Biochemist: The target is the host cell division inhibitor Icd-like protein from Enterobacterales.

Target sequence: MAYSHSTQTRPEKTYQWRFLALNRSDMSAKCCRVSVEALTEHDARMVLAPFFILSFAGRLPVPEVANV

Starting nanobody, numbered sequentially along the chain: QVQLQESGGGLVQAGGSLRLSCAASGTILGIIPSGWYRQAPGKERELVASILGETLTYYADSVKGRFTISRDNAKNTVYLQMNSLKPEDTAVYYCAVLIPRSPSSGPAKLYWGQGTQVTVSS

The predicted pose of the binder on its target:
Amino acid sequence: MAYSHSTQTRPEKTYQWRFLALNRSDMSAKCCRVSVEALTEHDARMVLAPFFILSFAGRLPVPEVANV
Amino acid sequence: QVQLQESGGGLVQAGGSLRLSCAASGTILGIIPSGWYRQAPGKERELVASILGETLTYYADSVKGRFTISRDNAKNTVYLQMNSLKPEDTAVYYCAVLIPRSPSSGPAKLYWGQGTQVTVSS
């Protein structure tokens, strides 16, 4: 029996990161819902935050295989 | 199917310039958010510059006035012109794009390039 020692890091699975988003360029615009598939909430926020004010609205799993 | 090909990194002396390119295939970059991010050893990945649509841009304070993001839709490519480079700009630079799916089929997906090393010597 081989002993193995490996570093376990966070899963490589992506999630749907859902936000309510308000357009920074037009504060009179209606708030909208946006969803981003990404590894982390941080990544999803980094991409959107320059252009939107974001309020977290959920994390959903992303199925790996269609029809499962 | 979506691929991002980064190029233009390398070694440069302080005060020098580099132009990074991120060529996309399998998608059209038109209105989607695209950006350049960087990660230095031991630090978290940070936003450097981003572009939405034709004209809306954002720059981190540390690069404002020195770096310029642009997009050439005919070549489906996003660029980062980096001028007046400093040793603290040394990092791996990543291109990232947020690709929408059809409005009813699911969330937009975030894609990353492989990264290109930029090293600024003093």

Structural biologist: All the structures and binding outcomes here are computed predictions, not measurements.

Biochemist: What does Y58G+L98Y do to the nanobody?

Structural biologist: It ranks worse than its parent, the starting design. In the parent, binder Y58 in CDR2 rests against target P50, and binder L98 in CDR3 touches target V36 and V47. Glycine removes a ring, while tyrosine brings bulk and a hydroxyl to a hydrophobic patch. Either could hurt, but the mutant cannot be placed reliably on the target, so its contacts are unknown.

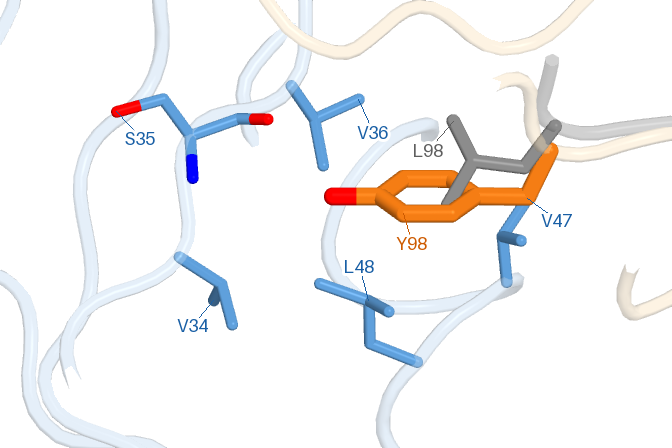
Binder L98Y is overlaid on the parent's pose near target V36, V47 and L48, with the old side chain gray, the new one orange and target residues blue. Dashes in these pictures mark polar contacts in a single prediction; the text counts only contacts that most of the models share.

Biochemist: How about Y58N+P107D+K109F?

Structural biologist: Predicted binding is reduced. In the parent's CDR3, P107 lies against target Q16, S35, V36 and E37, and K109 forms a salt bridge with that same E37. The mutant's position is uncertain, but adding a negative charge near a glutamate while removing a positive one plausibly costs something. The ring that meets target P50 is gone too.

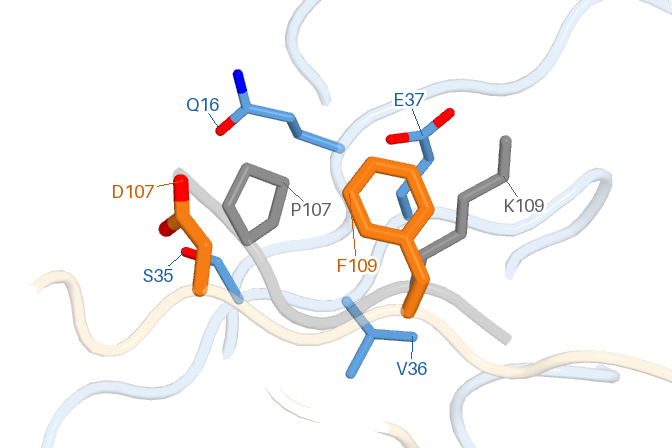
Binder P107D+K109F is overlaid on the parent's pose beside target Q16, S35, V36 and E37.

Biochemist: And A108L+L110K?

Structural biologist: That ranks far worse, with no dependable model of the complex. Binder A108 and L110 normally pair with a target strand through backbone hydrogen bonds, the former to S35 and E37, the latter to E37. The L110 side chain also nestles against target A38, D43 and V47. Lysine may suit that partly hydrophobic site poorly, though this mutant cannot separate the two changes.

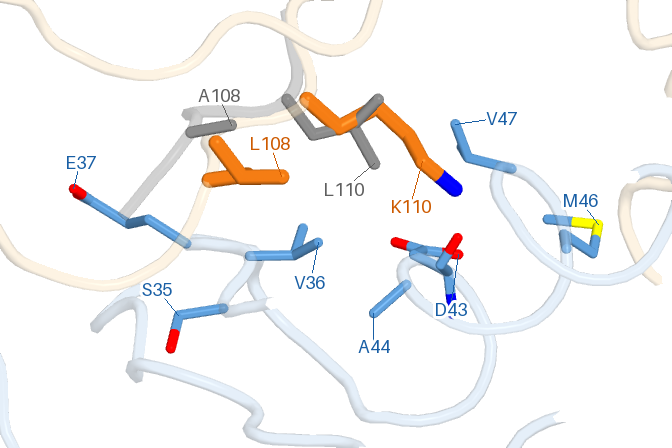
Binder A108L+L110K is superimposed on the parent's pose near target S35, E37, D43 and V47.

Biochemist: What happens with L56F+A108G+K109L?

Structural biologist: It is predicted to be damaging, and no clear binding arrangement emerges. Leucine at binder 109 cannot keep the salt bridge to target E37, and glycine at 108 may loosen the paired backbone. Binder L56, in CDR2, leans on target F51 in the parent; whether phenylalanine can do so is unresolved.

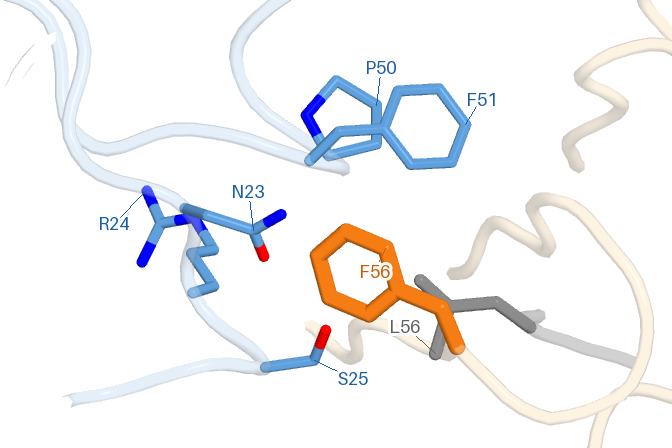
Binder L56F is shown with target S25, P50 and F51.

Biochemist: What about R101L+K109R?

Structural biologist: Predicted binding is improved, and this becomes the parent. Binder R101 in CDR3 has no consistent contact, whereas leucine there lies against target E37, presumably along its methylene groups. Binder R109 also touches E37, although lysine's salt bridge is not seen in this model. Elsewhere, binder P33 gains contact with target F51, and binder P107 leaves target V36 and E37. The new packing may explain the gain, but neither change can be credited alone.

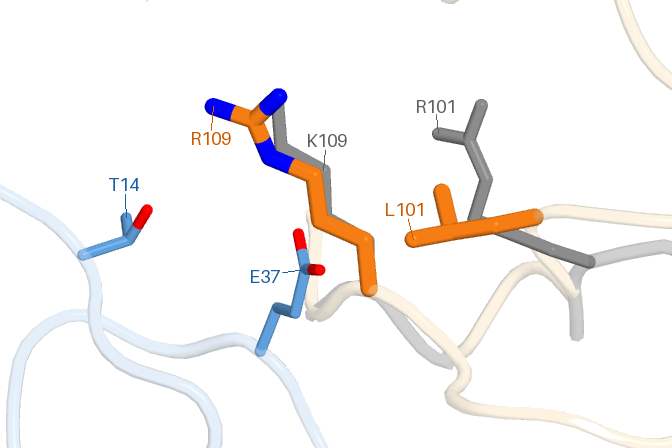
Binder R101L+K109R is shown with target T14 and E37.

Biochemist: From that parent, how does L56R+S105W fare?

Structural biologist: It ranks far worse. Binder L56 offers target F51 a hydrophobic surface, and arginine would put a charge there. Binder S105, in CDR3, has no lasting contact to lose. Without a trustworthy structure, I cannot say what the tryptophan does.

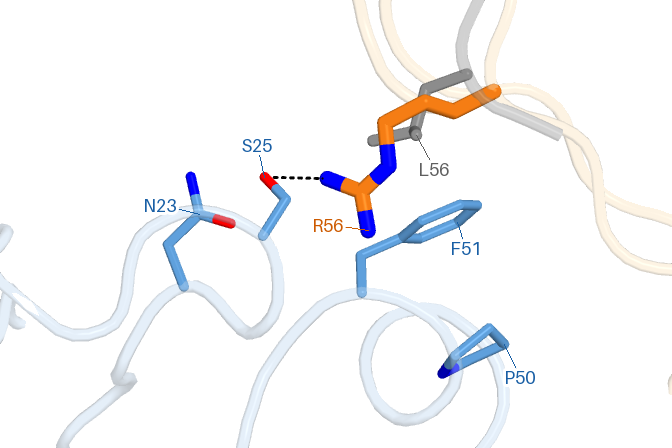
Binder L56R appears alongside target N23, S25, P50 and F51.

Biochemist: And S105W+A108L?

Structural biologist: Predicted binding is greatly reduced, and the mutant's placement is unclear. The parent's contacts do not explain this: binder S105 has no regular partner, and binder A108 holds target S35 and E37 through backbone atoms that leucine also has.

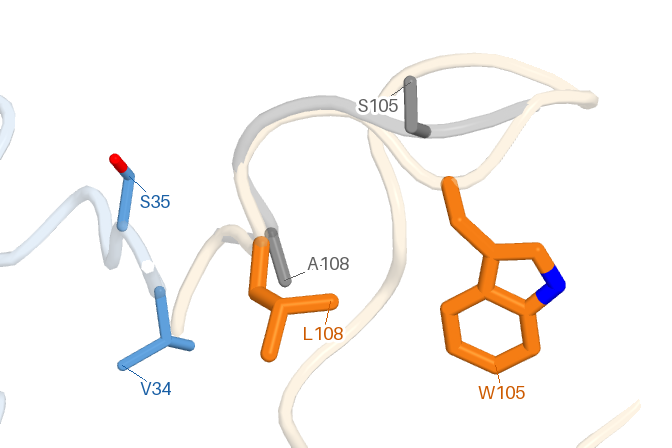
Binder S105W+A108L is drawn with target V34 and S35.

Biochemist: What comes of L52W+L56M+L98Y?

Structural biologist: The combination is predicted to be severely damaging. In this parent, binder L52 and L56 in CDR2 both touch target F51, and binder L98 fits against target V36, V47 and L48. Large aromatics at 52 and 98 may crowd sites that accommodate leucine, though there is no reliable model to confirm it.

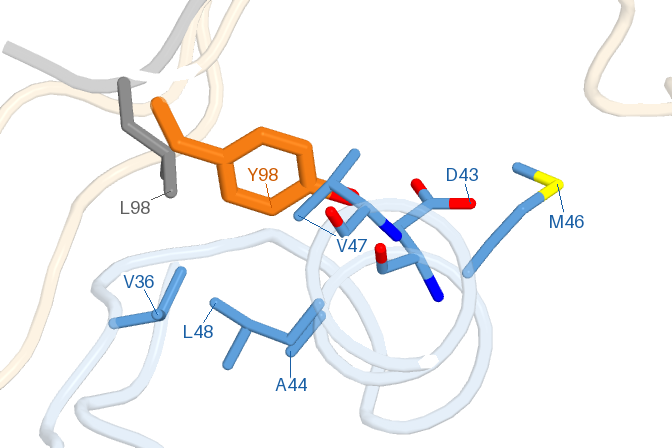
Binder L98Y is overlaid on the parent's pose among target V36, D43, V47 and L48.

Biochemist: How does L52V+L56I+P107D compare?

Structural biologist: It ranks far worse, again without a well-defined complex. Valine and isoleucine remain hydrophobic but branch close to the backbone, so they may meet target F51 differently from leucine. Aspartate replaces a rigid proline lying against target Q16 and S35, and brings a negative charge near target E37. Any of these could contribute.

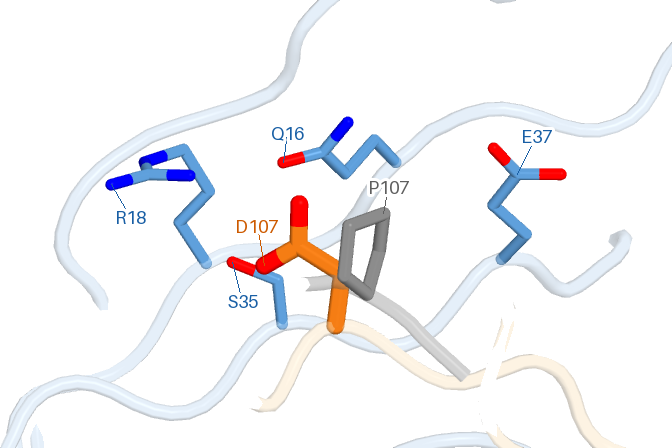
Binder P107D is superimposed on the parent's pose near target Q16, R18, S35 and E37.

Biochemist: What about L56Y+L101V+L110E?

Structural biologist: Predicted binding is sharply reduced. The new contacts cannot be read with confidence, but I suspect the glutamate, since binder L110 sits against target A38, V47 and the acidic D43, which could repel it. The changes at binder 56 and 101 may also disturb packing against target F51 and E37, respectively.

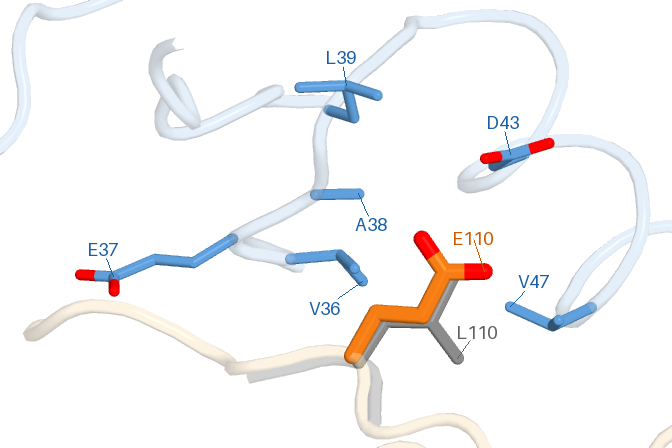
Binder L110E is overlaid on the parent's pose beside target E37, A38, D43 and V47.

Biochemist: And P33L+S105W+A108L?

Structural biologist: This ranks far better and becomes the parent. In CDR1, binder P33 touches only target F51, while leucine reaches target V47 as well. Binder W105 has no settled contact, and binder L108 keeps the backbone bonds to target S35 and E37. Since S105W+A108L alone ranks far worse from the same parent, P33L makes the difference in this background, probably by filling out the hydrophobic interface.

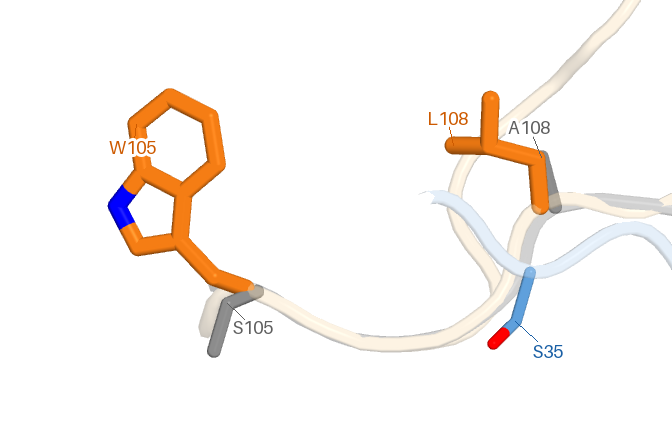
Binder S105W+A108L is shown with target S35.

Biochemist: What does L98F+L110R do from there?

Structural biologist: It is predicted to be very damaging. Binder F98 retains target V47 but loses V36 and L48. Binder R110 gains a salt bridge to target D43, yet gives up leucine's packing and the backbone bond to target E37. Although binder L108 picks up target V36, the framework loses contact: binder Y37 with target M46 and V47, and binder L47 with target P50. A salt bridge apparently cannot make up for that lost fit.

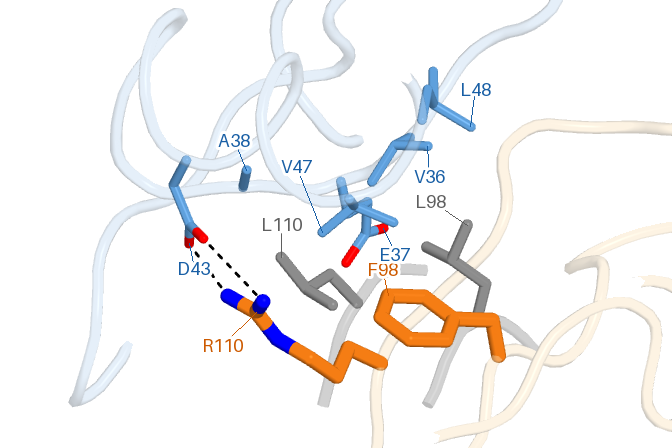
Binder L98F+L110R is drawn with target V36, E37, D43, V47 and L48.

Biochemist: How about S50Q+Y58A+R109F?

Structural biologist: Predicted binding is greatly reduced. In CDR2, binder S50 touches target F51; glutamine adds packing against target V47 and P50 and a hydrogen bond to the V47 backbone. However, binder Y58 covers target P50 and F51 in this parent, and alanine keeps only F51. Binder R109 by now forms a salt bridge with target E37, which phenylalanine merely touches. Binder L98 also loses target L48, and binder L101 loses target E37. The losses seem to outweigh the gains.

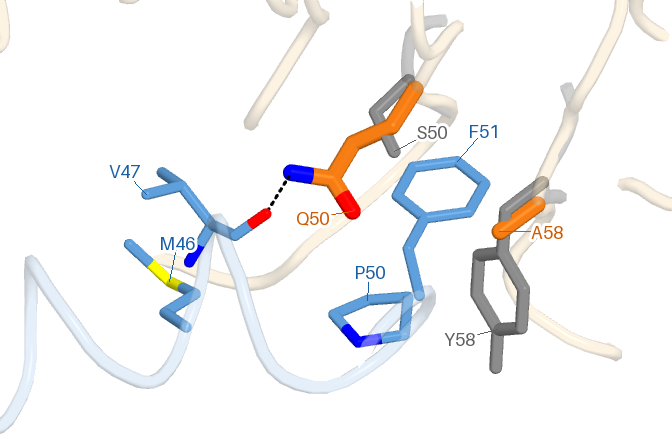
Binder S50Q+Y58A appears with target M46, V47, P50 and F51.

Biochemist: And L52F+L108F+R109K?

Structural biologist: Predicted binding is essentially unchanged, so the parent stays. Binder F52 touches target F51 and F52 as the parent's leucine does, and binder K109 keeps the salt bridge. Binder F108 preserves the backbone pairing and adds target V34. Nearby, binder W105 gains target C32 and V34, and binder G106 makes a backbone bond to target S35. In exchange, binder L98, L101 and P107 lose target V47, E37 and Q16, respectively, which may even things out.

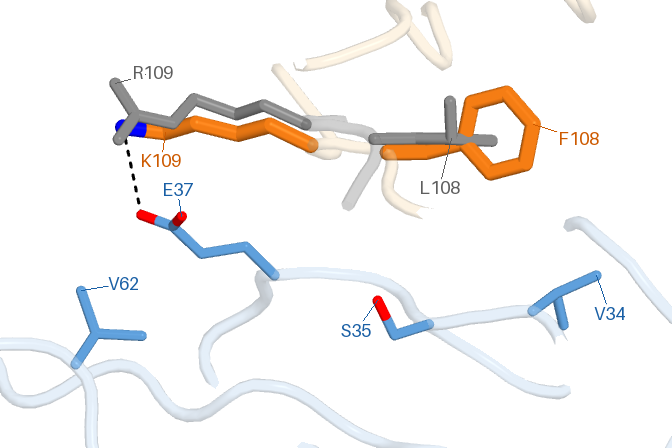
Binder L108F+R109K is shown with target V34, S35 and E37.

Biochemist: What is the effect of L56I+R109T?

Structural biologist: It ranks worse. Binder I56 still meets target F51, but T109 only grazes target E37, where arginine provides both packing and a salt bridge. Losing that long, positive side chain is the likelier cause, though the change is not isolated.

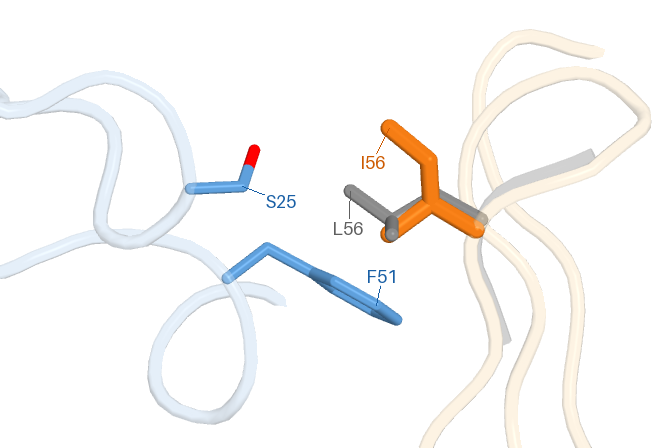
Binder L56I is drawn beside target S25 and F51.

Biochemist: What about L56M+Y58F?

Structural biologist: The pair is predicted to be tolerated, ranking about level with the parent, and is not carried forward. Binder M56 maintains contact with target F51, and binder F58 with target P50 and F51. That suggests the tyrosine works through its ring and has little need of the hydroxyl.

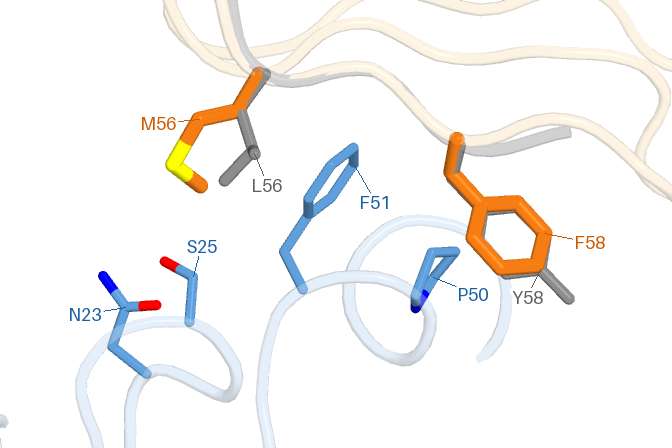
Binder L56M+Y58F appears alongside target N23, S25, P50 and F51.

Biochemist: How does P103G+G106N fare?

Structural biologist: It is predicted to be advantageous and becomes the parent. Neither of these CDR3 positions has a consistent contact beforehand, and G103 still has none, but binder N106 hydrogen-bonds to the backbone of target R33. Binder W105 now settles against target R18, F19 and L20, while binder P107 leaves target Q16 and S35. Moving the flexible glycine along the loop may help seat the tryptophan, although the two changes share the credit.

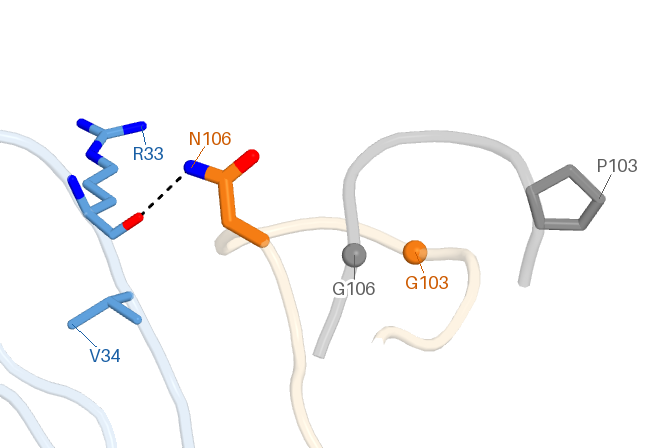
Binder P103G+G106N is shown with target R33 and V34.

Biochemist: And Y58N+L98F+L101I?

Structural biologist: That ranks far worse. Binder N58 still touches target P50 and F51, but binder F98 again keeps target V47 while losing V36 and L48, and binder I101 hardly reaches target E37. Binder L110 loses its backbone bond to that glutamate, and framework Y37 and L47 lose target V47 and P50, respectively. Both L98F mutants show similar disruption, suggesting that the ring pushes neighbouring contacts apart.

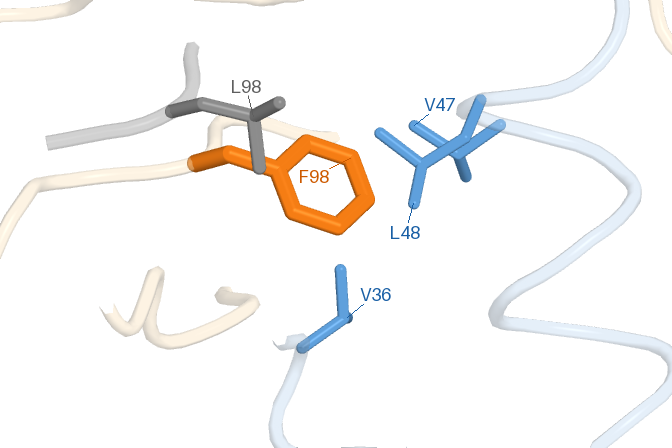
Binder L98F is drawn with target V36, V47 and L48.

Biochemist: Which design is best overall?

Structural biologist: The one carrying P33L+R101L+P103G+S105W+G106N+A108L+K109R. It ranks far better than the start, and its interface is predicted with confidence.

Its sequence is: QVQLQESGGGLVQAGGSLRLSCAASGTILGIILSGWYRQAPGKERELVASILGETLTYYADSVKGRFTISRDNAKNTVYLQMNSLKPEDTAVYYCAVLIPLSGSWNPLRLYWGQGTQVTVSS

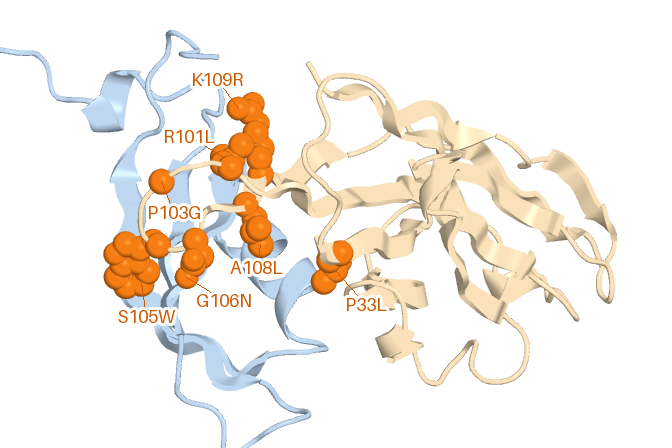
The whole final complex shows the target in pale blue and the binder in pale orange, with side chains that differ from the start as orange spheres.

Biochemist: So what does this target want from a binder?

Structural biologist: The predictions favor hydrophobic cover over target M46, V47, L48, P50 and F51. On the binder, that means leucine at 33, 98 and 110, nonpolar side chains at 52 and 56, and an aromatic ring at 58, supported by S50 and framework Y37, L47 and W112.

They also favor a CDR3 that pairs its backbone with target S35 and E37, through binder 105, 108 and 110. Leucine or phenylalanine fits at binder 108, while leucine at 101 and arginine or lysine at 109 suit target E37. In the best design, binder W105 lies against target R18, F19, L20, R33 and A57, with binder G103 and N106 apparently helping to position it.

Mutants rank worse when they carry aromatics at binder 98, charges at 110, aspartate at 107, uncharged residues at 109 or no ring at 58. Each of those comes with other changes, so they are recurring patterns to avoid rather than individually established effects.